Interviewer: The target is a bacterial Imm33-like domain-containing protein: MAFPASVIMAGKEQAAVGFEPSDHVCRRAGVLPSPVAPADKLGVSRQALSGEWPLNGVRLREDGTCGWYVWSGRTLSHDPDFFVPLHVEHLVEARPEVAPYLGLPPGWRFLLAPDHEDVWFDGSVLDGPNLV

The starting design is a 93-residue minibinder: MSEIIKFFKKNAGGNIYSAPVTTKSGKTMEVIINLSTRKIIAYSYDEDGKANTIVVDKDGLKVKGKPSKEQIEILKKLYENFDEVEKELKKLQ

Structure prediction before any mutation:
Amino acid sequence: MAFPASVIMAGKEQAAVGFEPSDHVCRRAGVLPSPVAPADKLGVSRQALSGEWPLNGVRLREDGTCGWYVWSGRTLSHDPDFFVPLHVEHLVEARPEVAPYLGLPPGWRFLLAPDHEDVWFDGSVLDGPNLV
Amino acid sequence: MSEIIKFFKKNAGGNIYSAPVTTKSGKTMEVIINLSTRKIIAYSYDEDGKANTIVVDKDGLKVKGKPSKEQIEILKKLYENFDEVEKELKKLQ
């Protein structure tokens, strides 16, 4: 794992850059943060890694991962290979704009578009095993 | 309005629908309808790669960049008819 801030320059111990999502997004949403660690695993689509918009995220209640699934583009596929596993730190390196949202607890979703965010709770995702 | 709705496709997670929408003057934008938040969002890019965005929700209309008046009017009409739009979108499932 390598965080830019861990090499930190200022020599200061900085919490993982891009992993302080909980204060302003969670505060606006009125929820307590559920932090993620850089080495936690999540699912991400290839298009999300390539810079495509919009970015969708949903946090499921799962064992063994932090529960996030992040994808981009118009289509979410039922293909079992649509999501690939990734550590949080690598997703944040590729798409730093998601970092503020990763502290949202299970059941929460985001949709990011150019100059726009939409953040909401969807309890239906807590009842099902997957998105597709 | 109903002729536009039939081109929308459901994104995973249930309540998000999107489509490319082209105005009569030929300008295309991506339109996203989020039924859970009752928001309609559109974006397109200029030739310089700069984004133009329109958002309509309960708090009104927000515009960034320079979307065309036709694009803005489409979103406003979709939002004005949101309940009917939602019913039509749910038939696509």

Where do they meet?

Designer: The binder's strands lie across target W53, P54, L111 and P114 through W120, with salt bridges to target R74 and D118. Its first helix reaches target L76 and R109. All structures and binding changes here are computed, with no confirmation by measurement.

Interviewer: Each round edits the parent, the best binder so far. First come I16M and P20Q, in strand 1, where I16 rests on target W120 and P20 on target R74. What happens?

Designer: Predicted binding is reduced. M16 keeps its partner, but Q20 only grazes target R74. Looser packing may outweigh new backbone hydrogen bonds nearby, though either edit could be responsible.

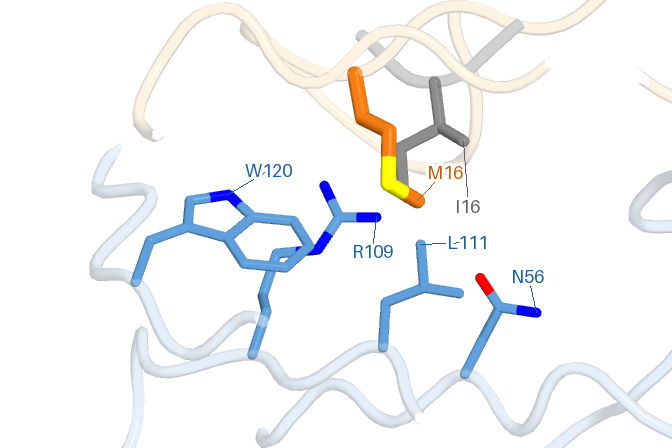
I16M beside target N56, R109, L111 and W120, with the old side chain gray, the new one orange and target residues blue. Each close-up shows one of several predicted models, with close polar atoms joined by dashes; a bond that most other predictions lack is treated as absent in the text.

Interviewer: And I5L, at a helix position with no steady target contact?

Designer: Predicted binding is essentially unchanged, so the parent stays. Leucine finds no lasting partner either, which probably explains it.

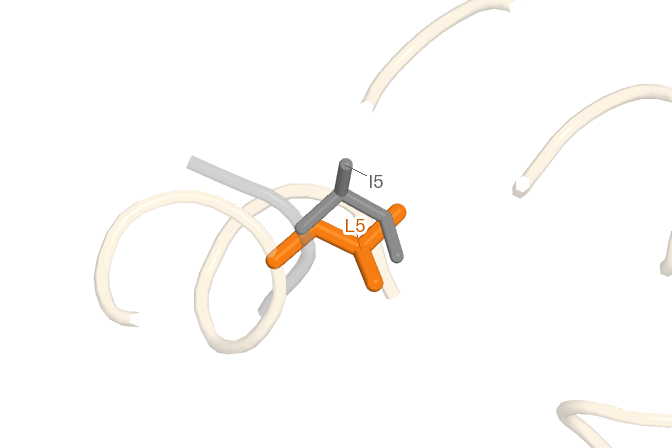
I5L, with no target residue near enough to draw.

Interviewer: K39, in strand 3, forms a salt bridge with target D118. What about K39R?

Designer: It ranks better and is carried forward. Arginine keeps the bridge and leans on target H116. Its broad, flat charged group plausibly suits an acid and a neighboring ring at once.

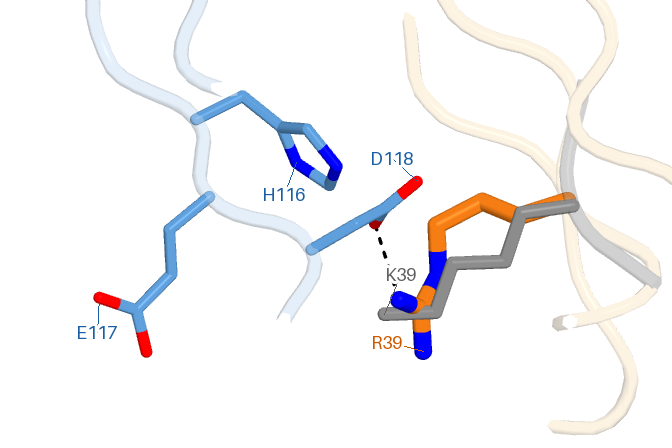
K39R with target H116, E117 and D118.

Interviewer: S36W, I41N and Y43M come together. S36 touches target W120, I41 target H116, and Y43 target W53, A113 and P114.

Designer: This is a far poorer predicted binder, with no reliable placement on the target. Crowding or lost nonpolar packing could be the cause, but the edits cannot be separated.

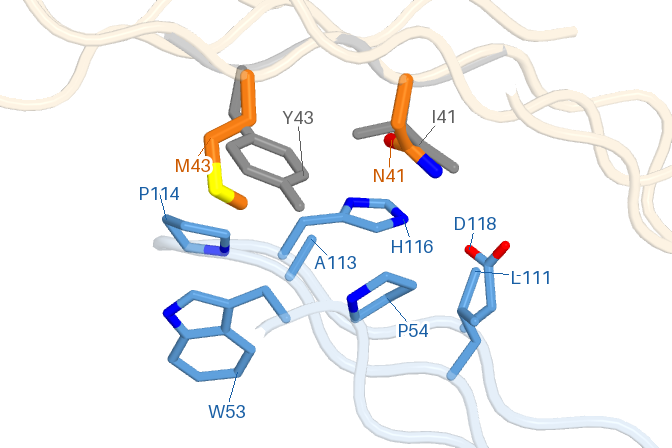
Y43M and I41N laid onto the parent's pose, near target W53, P114 and H116.

Interviewer: What about A19G, I41A and T53V? A19 skims target R74, I41 meets target H116, and T53 hydrogen-bonds to the backbone of target P114.

Designer: Predicted binding is greatly reduced, and the pose is uncertain. Glycine can loosen a strand, alanine covers less surface, and valine lacks threonine's hydroxyl. Any of these might contribute.

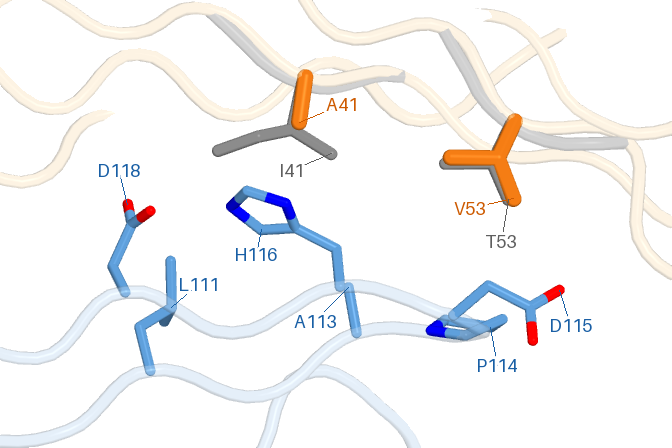
T53V and I41A laid onto the parent's pose, near target P114, D115 and H116.

Interviewer: How does P20L fare, replacing the proline against target R74?

Designer: It ranks far worse. Leucine still touches that arginine, but binder N11 loses hydrogen bonds to target W71 and G73. Proline's rigid shape may help position this end of the binder, which would also fit the round containing P20Q.

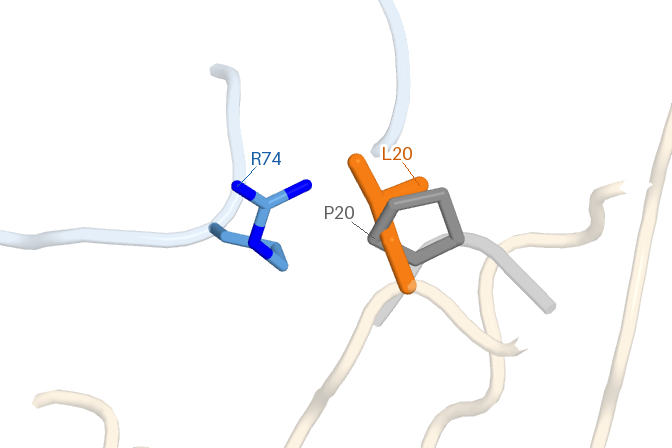
P20L beside target R74.

Interviewer: I16T changes the isoleucine lying on target W120. What follows?

Designer: It is predicted to be very damaging, and no convincing complex emerges. Threonine is branched like isoleucine but smaller and polar, so the tryptophan probably needs a larger nonpolar partner here.

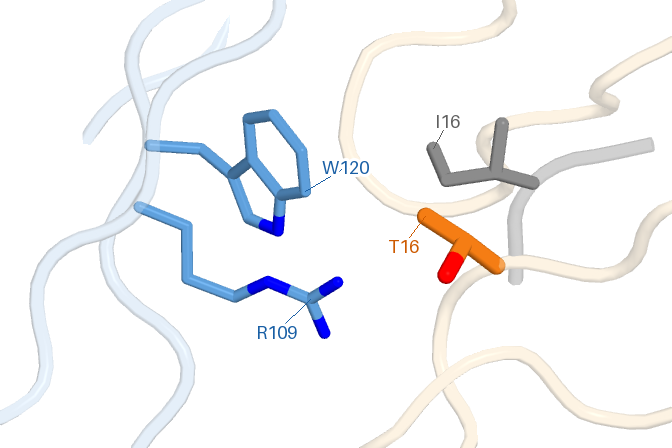
I16T with target R109 and W120.

Interviewer: And the same substitution against target H116, I41T?

Designer: The design is predicted to bind much more weakly, even though T41 stays on the histidine and hydrogen-bonds to it. Presumably that bond cannot repay the loss of nonpolar surface, since polar groups must give up water to pair.

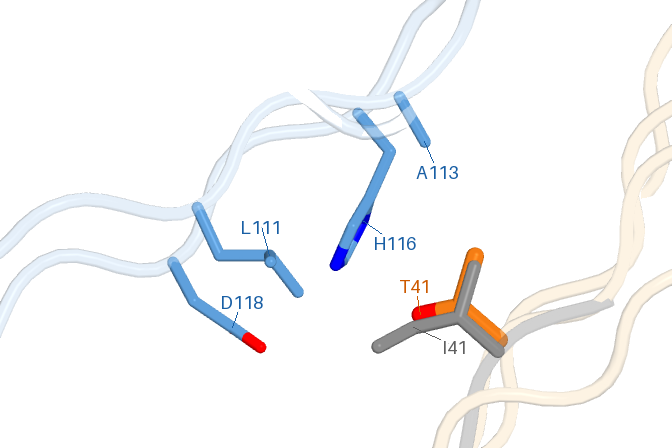
I41T among target L111, A113, H116 and D118.

Interviewer: E30, in strand 2, makes a salt bridge with target R74. What does E30G do?

Designer: Predicted binding is sharply reduced, with no dependable pose. Glycine removes the charge and makes the strand more flexible, and both effects may matter.

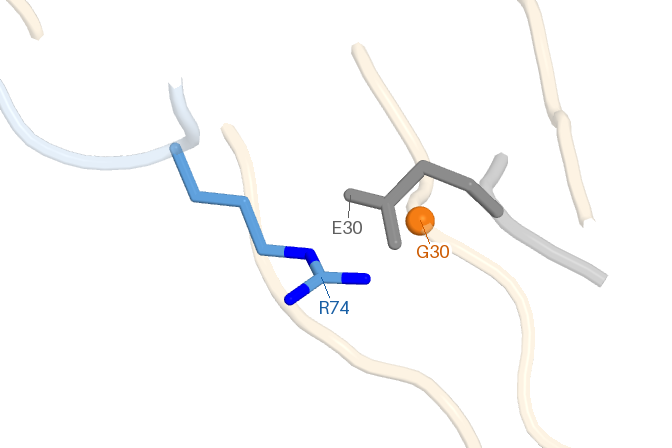
E30G beside target R74.

Interviewer: Next are F8L, S36Q and Y43F. F8, in the helix, has no steady partner. S36 touches target W120 from a loop, and Y43 lies on target W53, A113 and P114.

Designer: Predicted binding is greatly improved, and all three enter the parent. The pose shifts: L8 settles against target V58, Y69 and F83, and binder M1, I4 and I5 also gain contacts. Q36 hydrogen-bonds to target R109, W120 and D122, while F43 keeps target W53 and P114. A better-seated helix and glutamine's longer reach are both plausible reasons, but no edit is isolated.

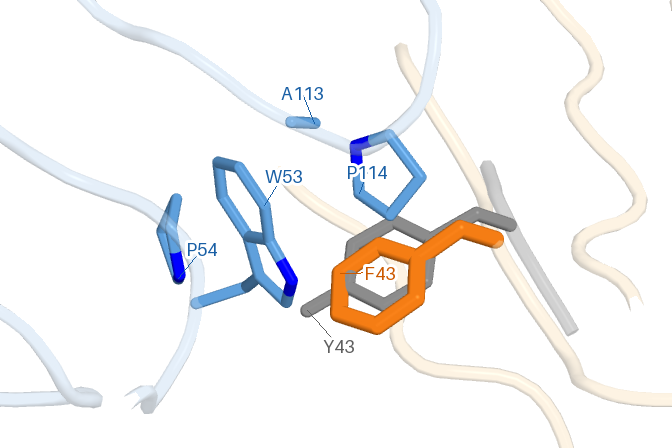
Y43F with target W53, P54, A113 and P114.

Interviewer: What about A12Q with R39N? The A12 backbone hydrogen-bonds to target R109, and R39 pairs with target D118.

Designer: The pair ranks worse. Q12 hydrogen-bonds to target N56 and R109 and touches target W71 and L76, while N39 trades the salt bridge for a hydrogen bond. The lost charge pairing may outweigh the additions.

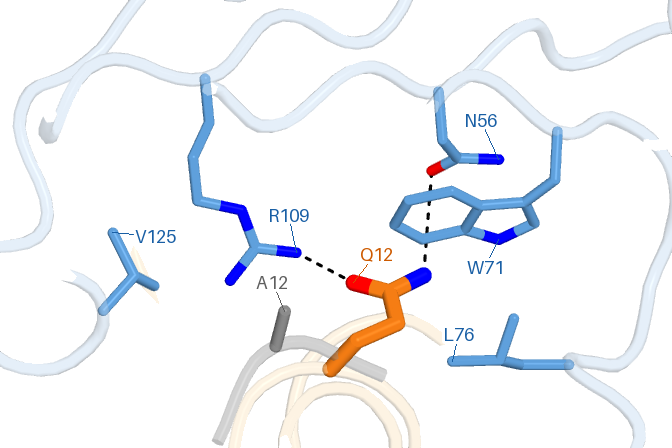
A12Q among target N56, W71, L76 and R109.

Interviewer: Now N15Q, I41K and F43Y. N15 brushes target R109, I41 sits on target H116, and F43 on target W53 and P114.

Designer: That is a much poorer predicted binder. Yet Q15 hydrogen-bonds to target R109, K41 forms a salt bridge with target D118, and Y43 keeps the ring's partners. These contacts don't explain the result. One possibility is that lysine's charge is costly where isoleucine fitted.

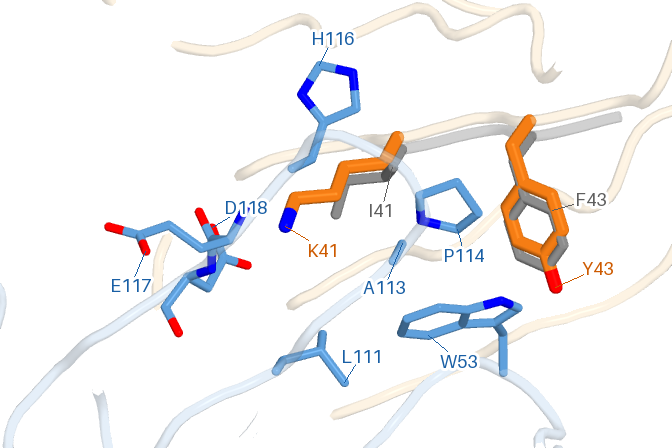
I41K and F43Y with target W53, P114, H116, E117 and D118.

Interviewer: M1 touches target F83. How does M1Y compare?

Designer: It is predicted to bind more weakly, although tyrosine spreads across target Y69, F83 and V84. The contacts offer no clear reason, and touching more residues evidently guarantees nothing.

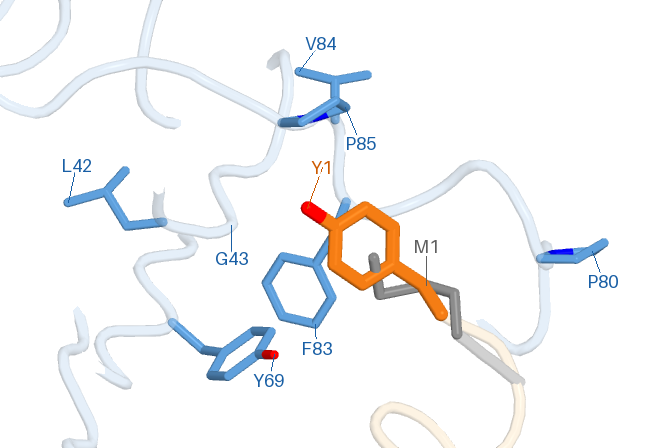
M1Y near target Y69, P80, F83 and V84.

Interviewer: And I16R with F43L? I16 now lies against target L111 and W120, and F43 against target W53 and P114.

Designer: Together they are predicted to be severely damaging, leaving the binder's position unresolved. A charge in that nonpolar patch is a likely problem, consistent with I16T, but losing the ring at 43 may also count.

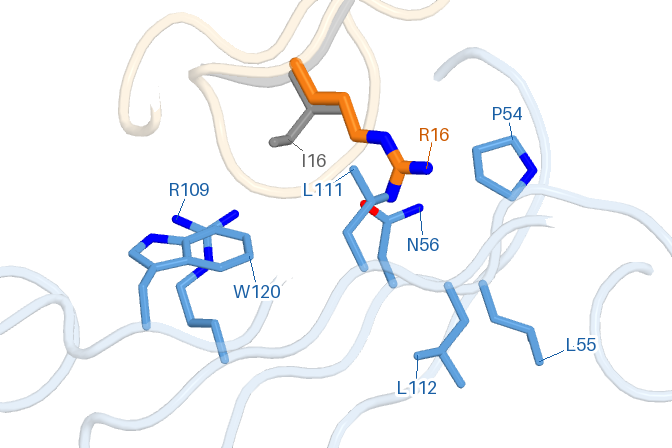
I16R laid onto the parent's pose, near target R109, L111 and W120.

Interviewer: M1N and I5N are next. M1 contacts target F83, and I5 target P80 and F83.

Designer: They are predicted to be advantageous, and both are kept. N1 hardly reaches target P80, while N5 rests on target H78 and F83 and hydrogen-bonds to the backbone of target D79. An amide may suit that loop's available backbone, though the credit belongs to the pair.

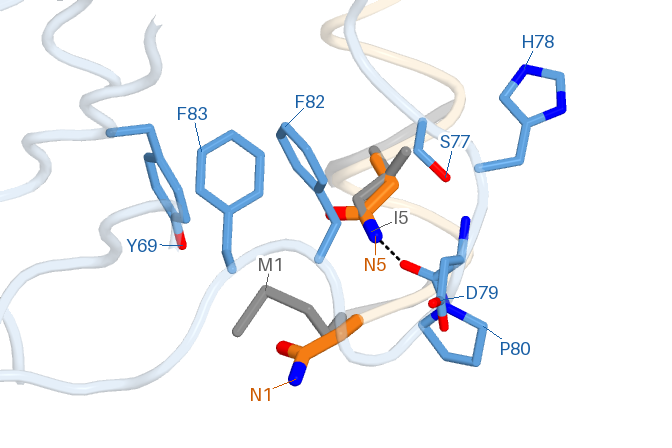
I5N and M1N with target H78, D79, P80 and F83.

Interviewer: I32, in strand 2, meets target P54. What about I32W?

Designer: It ranks far worse. Tryptophan keeps that contact and extends to target G73 and R74, while binder T37 loses its packing against target D118. The bulky ring may disturb how the sheet sits.

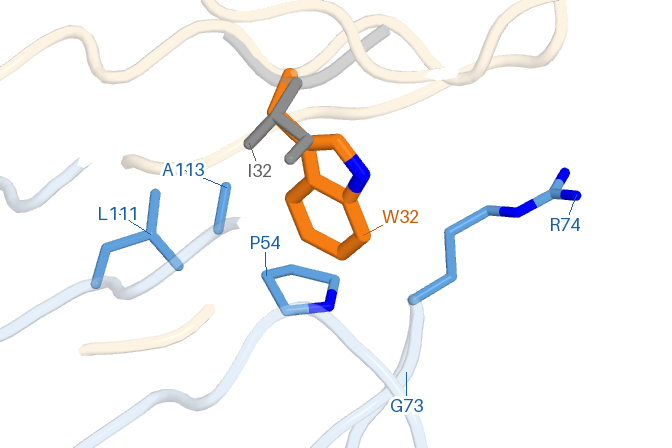
I32W near target P54, G73 and R74.

Interviewer: Then K9M and T37K. K9 touches target L76 and H78, hydrogen-bonding to the leucine's backbone. T37 touches target D118 and W120, hydrogen-bonding to the aspartate.

Designer: They are predicted to be tolerated, with no clear gain, so the parent stays. M9 lies along target L76, S77 and H78, and K37 keeps only target W120. The lost hydrogen bonds may be dispensable, or the edits may offset each other.

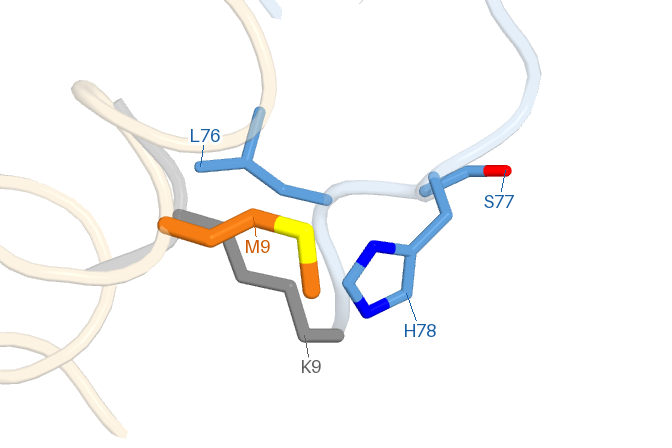
K9M alongside target L76, S77 and H78.

Interviewer: What of F43K and V55N? F43 covers target W53 and P114, and V55, in strand 4, touches target H116.

Designer: Predicted binding is strongly reduced. K43 retains target P114 but loses the tryptophan, while N55 adds a hydrogen bond to target H116. Lost aromatic packing is a reasonable suspect, though polarity at 55 could contribute.

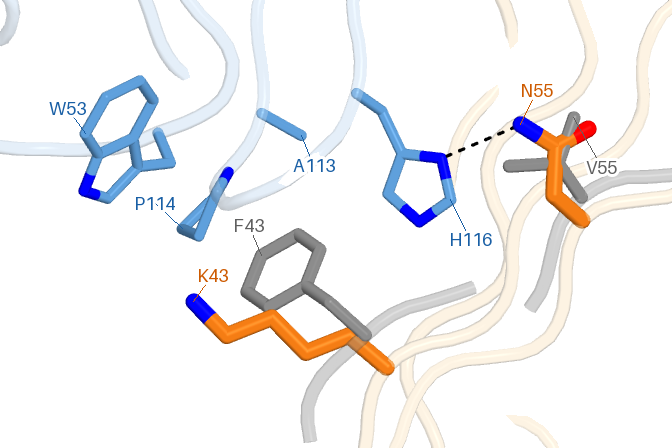
F43K and V55N with target W53, A113, P114 and H116.

Interviewer: And S18D with A51L? S18 is just within reach of target P54 and R74, and A51 of target P114 and D115.

Designer: Predicted binding is about unchanged, and neither is kept. D18 settles on target P54 and L51 on target P114, but other contacts go, including the hydrogen bond from binder T53. Gains and losses may cancel.

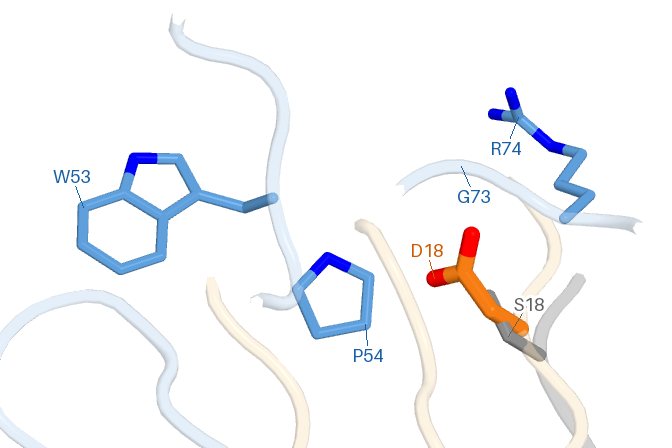
S18D near target W53, P54, G73 and R74.

Interviewer: Which design is best overall?

Designer: The one carrying M1N, I5N, F8L, S36Q, K39R and Y43F. It is a far better predicted binder than the start, with a confidently modelled interface: NSEINKFLKKNAGGNIYSAPVTTKSGKTMEVIINLQTRRIIAFSYDEDGKANTIVVDKDGLKVKGKPSKEQIEILKKLYENFDEVEKELKKLQ

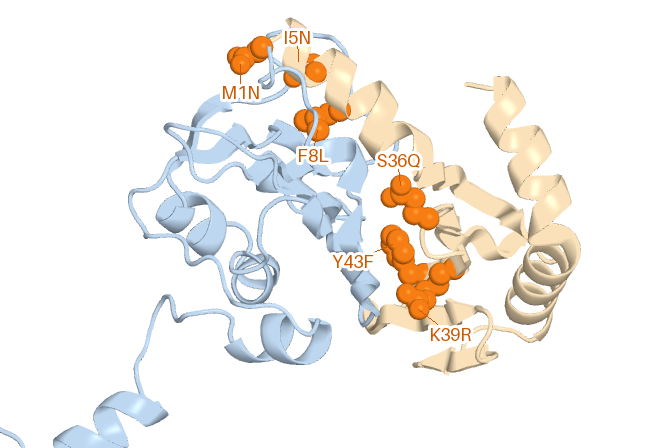
The final complex, with the target pale blue, the binder pale orange and side chains that differ from the start as orange spheres.

Interviewer: So what does this target want from a binder?

Designer: The predictions favor a fitted, nonpolar sheet face: binder I16 on target L111 and W120, I32 on target P54, I41 on target H116, and probably an aromatic ring at 43 on target W53 and P114. Single edits support those isoleucines, as well as binder P20 and E30 beside target R74.

Around that face, they favor matched polar groups, with an acid at binder position 30 and arginine at 39 for target D118. They also favor binder Q36 reaching target R109, W120 and D122, and a helix that sets L8 on target Y69 and F83 and N5 by the backbone of target D79, though those residues arrive in combined edits.

They argue against small, polar or charged side chains at binder positions 16 and 41, bulky rings at 1 and 32, and giving up the salt bridges from 30 and 39. An added hydrogen bond or wider contact is a poor trade, in these predictions, when it disturbs the sheet's nonpolar fit.